Shaping a minibinder against a bacterial DUF2249 protein

The surface that the binder covers on its target, a bacterial DUF2249 domain-containing protein, has two parts. One is a loop in which acidic residues lead into a run of small and nonpolar ones. The other is a helical face that mixes hydrophobic side chains with polar and charged groups. Every structure and binding outcome described here comes from computational prediction rather than measurement.

The target has the sequence: MNLLPQNAQEIEVVGATVPFYKYEENGVTFIQFDSSKAGHPEPMINAMSGLQTIQGDEKLIMLNSKPPMGLFPKIENEFDFEHEEIKPGLTRVVFSKKGQNTTDTNFNDTTCGGGSCSN

The starting design, a minibinder of 66 residues, is: SDDDDSWDFWWKAWRLWIRLVRERLGDGRSRREVLREVLREVLRAFPEEQRKEIREILEKMIERLA

This is the structural model for those sequences.
Amino acid sequence: MNLLPQNAQEIEVVGATVPFYKYEENGVTFIQFDSSKAGHPEPMINAMSGLQTIQGDEKLIMLNSKPPMGLFPKIENEFDFEHEEIKPGLTRVVFSKKGQNTTDTNFNDTTCGGGSCSN
Amino acid sequence: SDDDDSWDFWWKAWRLWIRLVRERLGDGRSRREVLREVLREVLRAFPEEQRKEIREILEKMIERLA
């Protein structure tokens, strides 16, 4: 099964053991890999390598057999993540960088536009 | 065990690999020469019983970069 758009381009990622692909959709750049058929430790290694690669508003998509629960505590200070089982035995995880918002020149900023509002 | 409990040594191996590859790729030698050198250095940083597993993973990384 291939969950990639036809315009996806393979890219080089240092630390990858599986192919990584880059594509744009609605102005958002995605980097995507599939470790669902790879065994320990490859899912976590490829996720870390992908997270090190994304910049700005880029997002990392990980396809895996299950959510990488051991990874989330290690990176939650820098990344937001959401996961969903898209079919039996296949989970899609979407990572994005937490923004550092410096646009609070007004004290009425209640929207956290593009930034983190965590304590 | 060598499942989730072995995560610490994988994180250390991955960090070391990334650092050394980024420091040395592009130094005028072929990618294969550099990557084989880094492989040997990473392996020596770990106990013998972990080296077979680490080698298998790093060789996959070499195949993608070479």
């Amino acid at each position: 099964m291939n969950l990639l758009p036809q315009n996806a381009q393979e890219i080089e990622v240092v630390g990858a053991t599986v192919p990584f692909y880059k594509y744009e959709e609605n102005g958002v750049t995605f980097i995507q890999f599939d470790s669902s058929k790879a065994g320990h430790p490859e899912p976590m290694i490829n996720a870390m390598s992908g997270l090190q690669t994304i910049q700005g508003d880029e997002k990392l998509i990980m396809l895996n057999s299950k959510p990488p629960m051991g990874l989330f505590p290690k990176i939650e200070n820098e990344f937001d993540f959401e996961h969903e089982e898209i079919k039996p035995g296949l989970t899609r995880v979407v990572f994005s960088k937490k923004g550092q918002n410096t646009t609070d020149t007004n004290f009425n900023d209640t929207t956290c536009g593009g930034g983190s509002c965590s304590n | 065990s060598d499942d989730d409990d072995s995560w610490d040594f994988w994180w250390k191996a991955w960090r070391l690999w990334i650092r050394l590859v980024r420091e040395r790729l592009g130094d005028g030698r072929s990618r294969r020469e550099v990557l084989r050198e880094v492989l040997r250095e990473v392996l020596r940083a770990f106990p013998e019983e972990q080296r077979k597993e680490i080698r298998e993973i790093l060789e996959k990384m070499i195949e993608r970069l070479a």

Binder helix 1 lays W7, W10, W11 and W14 across the helical face, around target I45 and M48, while its I18 and V21 meet V14 in the target loop. From helix 2, R31 forms a salt bridge with target E12. Helix 3 contributes I57, M61 and L65, together with K60 and R64, which pair with target E42 and E10 respectively. This design is the first running best, and each variant makes its replacements in whichever binder currently holds that place.

The I18L and K60P variant shows greatly reduced predicted binding. Originally, I18 touches target V14, and K60 lies against target T17 while pairing with E42. The variant cannot be placed reliably on the target. Proline removes the charge and tends to break a helix, which makes it the likelier cause, although the two replacements are not separated.

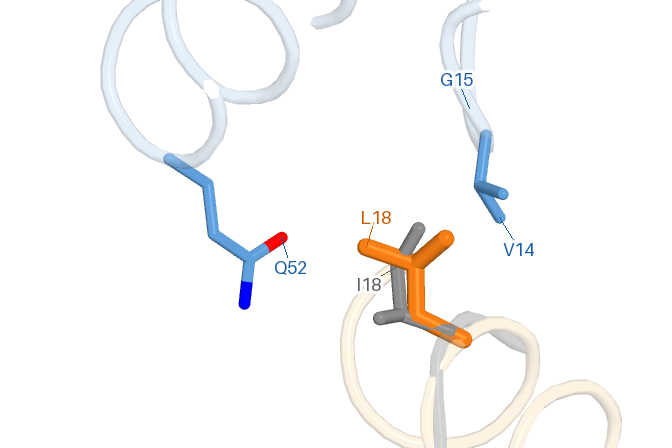
I18L near target V14, G15 and Q52, with the variant laid onto the earlier pose, the old side chain gray, the new one orange and target residues blue. These views use one predicted model apiece and draw its polar contacts as dashes; the discussion ignores those that don't recur across predictions.

K60Q with L65M is a large loss for predicted binding. Neutral glutamine only grazes target T17 and E42, and methionine keeps the leucine's contact with target V14 but not with E12. Binder R64 also loses its salt bridge to target E10, so weaker charge pairing is a plausible explanation.

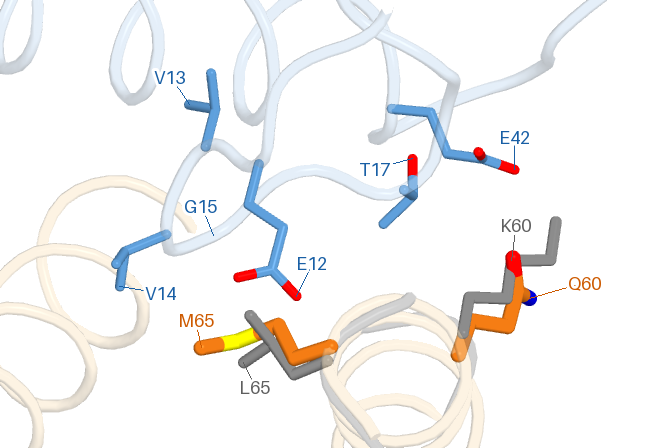
L65M and K60Q with target E12, V14, T17 and E42.

With D3P and R31Q, the binder is predicted to underperform the running best by a wide margin. D3 only brushes target H40, whereas R31 pairs with target E12, and neither new residue holds a lasting contact. The lost salt bridge may matter more, but an effect of proline on helix 1 cannot be excluded.

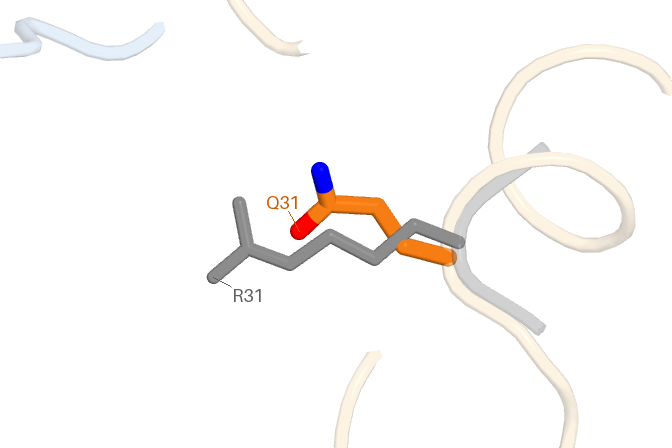
R31Q, with the old binder laid onto the new pose.

The R22V and L65V variant shows much weaker computed binding. Position 22 hardly reaches target Q52 with either side chain. L65, however, rests on target E12 and V14, and the shorter valine keeps only a faint touch on E12. Reach at this end of helix 3 appears to count, and new contacts from binder W7 and W17 do not compensate.

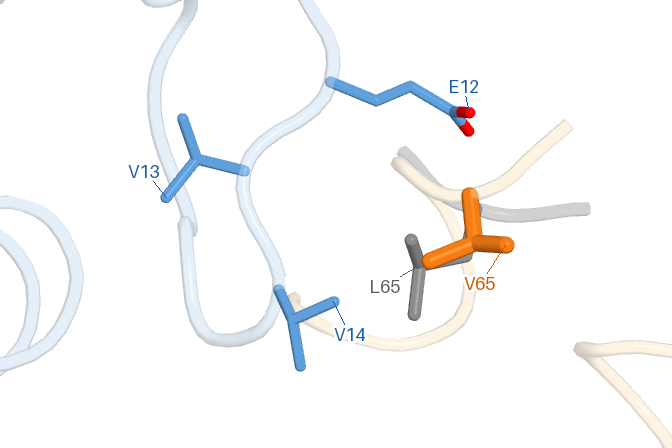
L65V beside target E12, V13 and V14.

W14H with M61Q is a predicted loss for binding. Histidine keeps the tryptophan's hydrogen bond to target S49 and adds one to the backbone of I45, but leaves Q52. Glutamine stays against target G15 and T17 and bonds to the G15 backbone. Elsewhere, binder K60 loses target T17 and binder L65 loses target V14, while binder D8 gains a salt bridge to target K74. These mixed changes do not clearly explain the result.

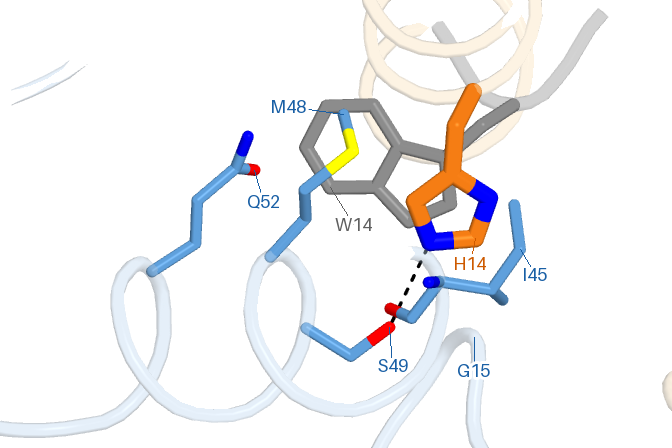
W14H among target G15, I45, M48, S49 and Q52.

With W14R and I18V, the binder is predicted to outperform the running best. Arginine lies along target I45, M48 and S49 and hydrogen bonds to both S49 and Q52, where tryptophan bonds only to S49. Its nonpolar stem and polar tip seem well matched to this mixed patch. Valine preserves the contact with target V14, which binder W17 now joins, and binder I57 gains target I45. Neither replacement can be credited alone, and both are carried forward in the new running best.

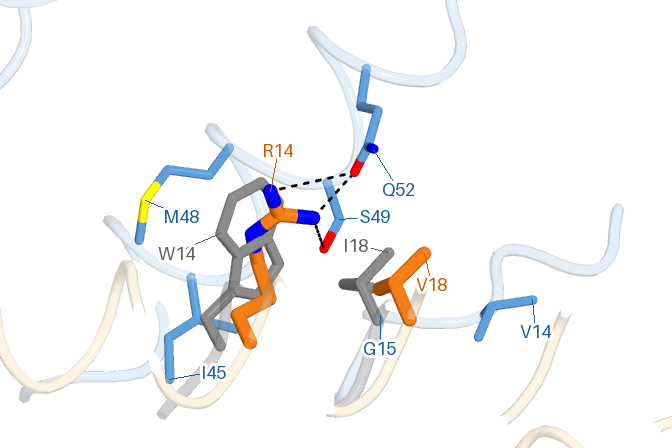
W14R and I18V with target V14, I45, M48, S49 and Q52.

The V21D and R64V variant shows sharply reduced binding in the model, with no dependable bound arrangement. In the running best, V21 meets target V14, and R64 stretches over target T17, V18 and P19 while pairing with E10. Placing a charge beside a nonpolar side chain and removing the long basic residue could each be costly.

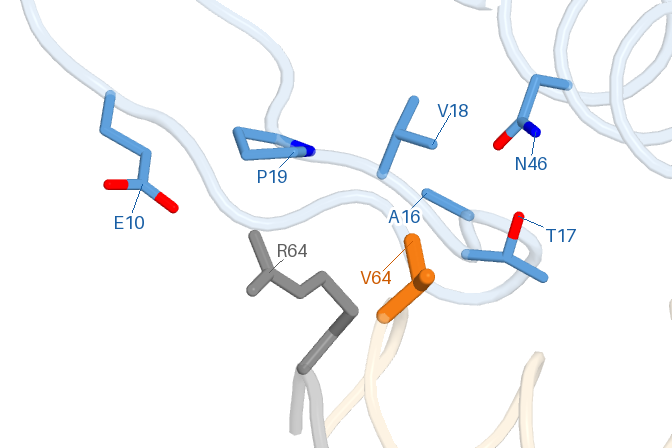
R64V near target E10, T17, V18 and P19, with the variant laid onto the earlier pose.

W17F with R31Y is a large computed loss for binding. W17 sits against target V14 and hydrogen bonds to its backbone, but the phenylalanine ring has no donor for such a bond. Tyrosine likewise lacks the charge with which R31 holds target E12. Neither new side chain stays in contact, and binder V21 and L65 also lose contacts with the target loop, suggesting a generally looser grip there.

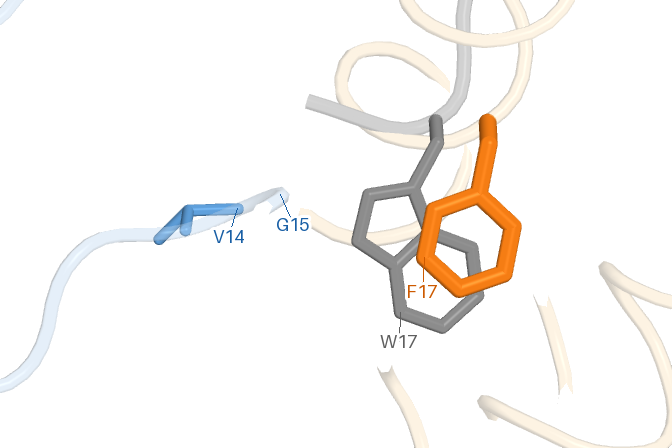
W17F beside target V14 and G15.

Given R14I and R64V, the binder is expected to underperform the running best. Isoleucine cannot make the hydrogen bonds to target S49 and Q52 and instead lies among P41, M44, I45 and M48. Valine retains only target T17, giving up the salt bridge to E10. The binder sits differently on the target, perhaps because the lost polar interactions help to set its orientation.

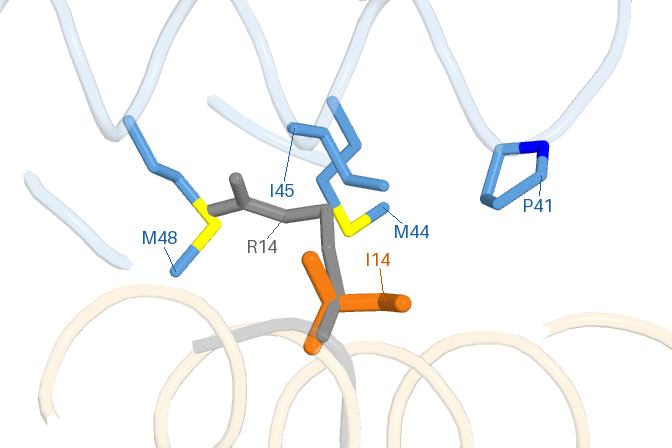
R14I with target P41, M44, I45 and M48, the old binder laid onto the new pose.

The V18A and K60Y variant shows far poorer predicted binding. Its position on the target is uncertain, so only the old contacts offer clues. Alanine has less surface to present to target V14, and tyrosine cannot replace the lysine's salt bridge to target E42.

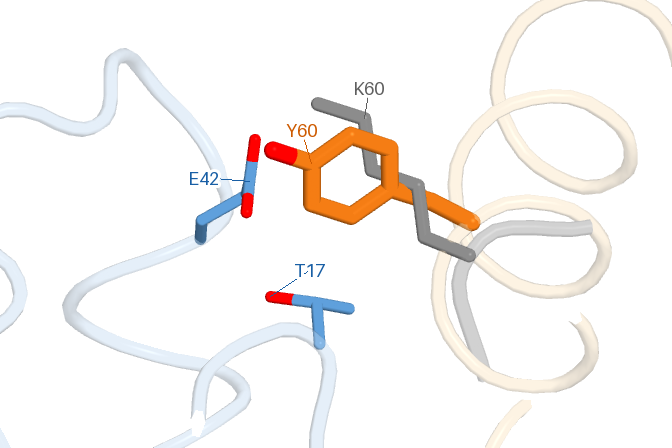
K60Y near target T17 and E42, with the variant laid onto the earlier pose.

R14M with M61Y is a heavy loss for modelled binding. Methionine keeps the nonpolar contacts with target I45 and M48 but drops the hydrogen bonds to S49 and Q52. The bulky tyrosine leaves target T17 and covers V14, G15 and A16. Binder W17 loses its hydrogen bond and K60 no longer fits closely against the target, so the ring may be disturbing its neighbours.

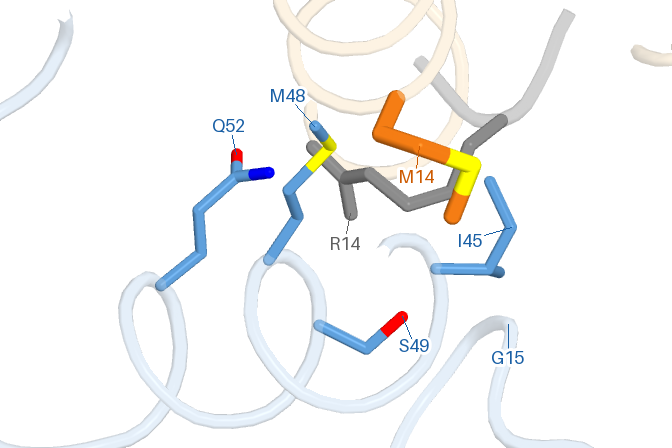
R14M among target G15, I45, M48, S49 and Q52.

With I57L and K60E, the binder is predicted to fall far short of the running best, and no trustworthy complex emerges. Beforehand, I57 touches target P41, E42 and I45, and K60 pairs with that same E42. Glutamate would turn this attraction into repulsion, a more drastic change than exchanging isoleucine for its isomer.

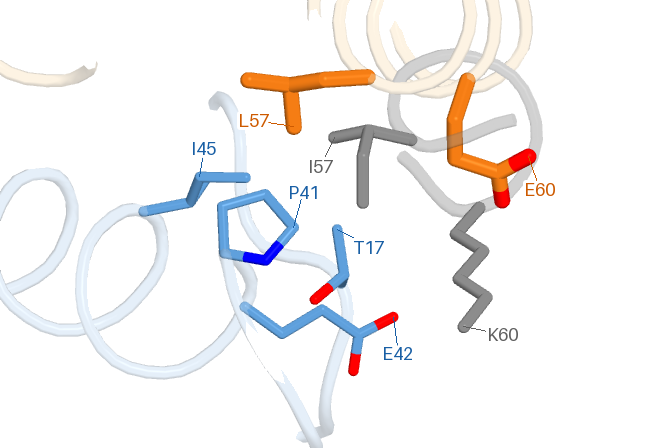
I57L and K60E with target T17, P41, E42 and I45.

The V18N and R64Y variant shows greatly reduced computed binding, again without a well-defined placement. Asparagine puts a polar amide where valine meets target V14, and tyrosine removes the positive partner of target E10. Either mismatch could be responsible.

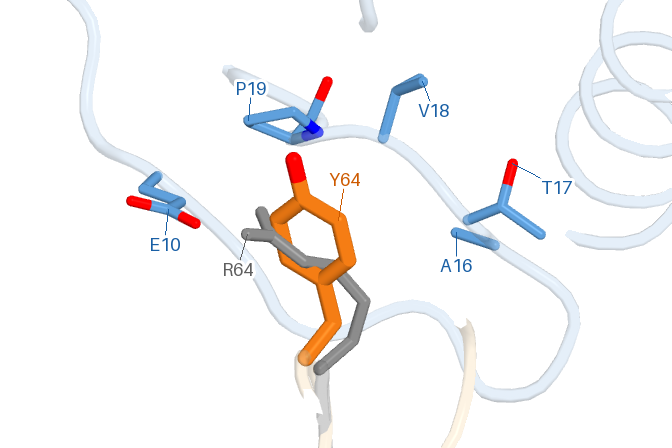
R64Y near target E10, T17, V18 and P19, with the variant laid onto the earlier pose.

R31G with L65M is a large predicted loss for binding. Glycine abolishes the salt bridge to target E12 and may destabilize helix 2, while methionine only skims target E12 and V14, on which leucine rests. Binder W17 also lets go of target V14, consistent with a weaker hold on the loop.

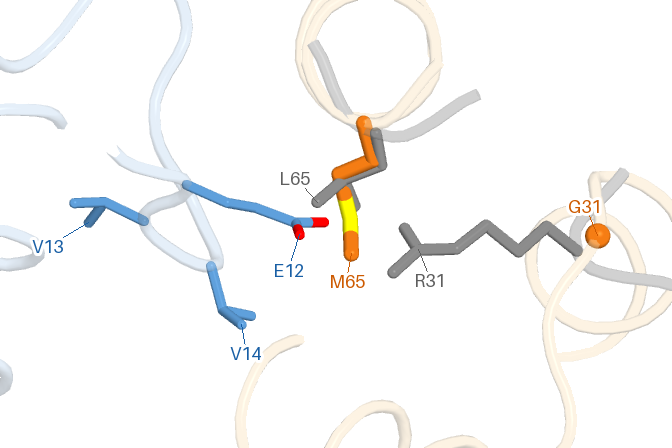
L65M and R31G with target E12, V13 and V14.

Carrying V21F and L65V, the binder is expected to perform far below the running best. Phenylalanine still contacts target V14, but V65 again loses V14 and scarcely reaches E12. The hydrogen bond from binder W17 disappears too. Both variants containing L65V fare badly, which casts suspicion on the shorter side chain without clearing V21F.

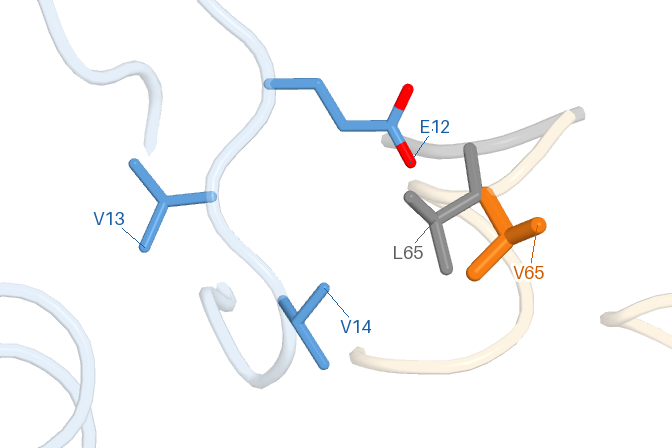
L65V with target loop residues E12, V13 and V14.

The W11F and I57L variant shows improved predicted binding. W11 touches only target M48, whereas the smaller phenylalanine settles among M44, I45, M48 and K74, apparently a better fit to this largely nonpolar patch. Binder W7 gains target H40 and P41, although binder W10 loses target I45. L57 keeps target I45 but gives up P41 and E42. The contacts point to W11F without isolating it, and the tolerance of leucine here suggests that K60E drives the earlier loss with I57L. Both replacements are kept.

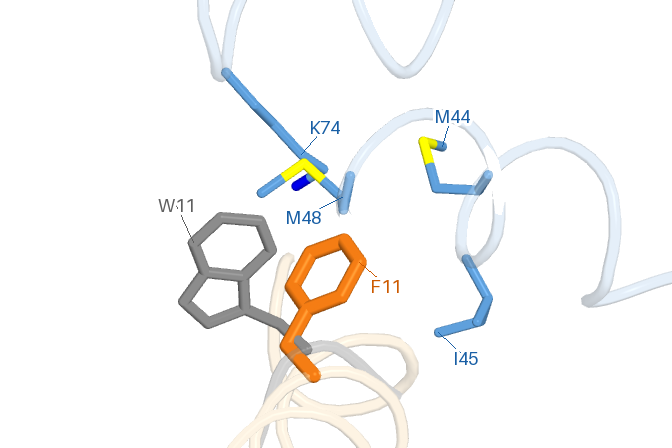
W11F among target M44, I45, M48 and K74.

This variant is the best design overall. It differs from the start by W11F, W14R, I18V and I57L, is predicted to bind better, and has a confidently modelled interface.

Its sequence is: SDDDDSWDFWFKARRLWVRLVRERLGDGRSRREVLREVLREVLRAFPEEQRKEIRELLEKMIERLA

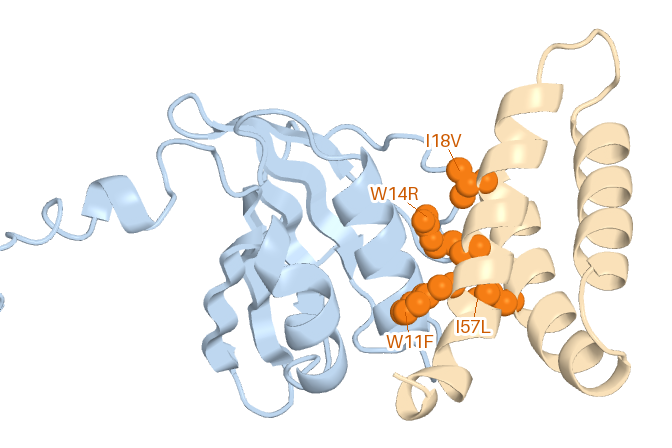
The whole final complex, with the target pale blue, the binder pale orange and the side chains that differ from the start as orange spheres.

On the target's helical face, the predictions favor aromatic binder residues at positions 7, 10 and 11, with phenylalanine at 11 and an aliphatic side chain at 57. At position 14 they favor arginine, which can cover target I45 and M48 while hydrogen bonding to S49 and Q52. Along the loop, they favor a nonpolar cluster of binder W17, V18, V21 and L65 around target V14, with the tryptophan also bonding to the backbone and binder M61 lying over target G15 and T17.

They also favor complementary charges: binder R31, K60 and R64 opposite target E12, E42 and E10 respectively, joined in the final model by binder D4 opposite target K74. Every variant that gives up one of these basic residues is predicted to bind less well. Other changes to avoid are proline within helix 3, polar side chains at 18 or 21, a purely nonpolar residue at 14, and valine or methionine at 65. Because the replacements come in pairs, each of these preferences is an inference about a single position rather than a separate test of it.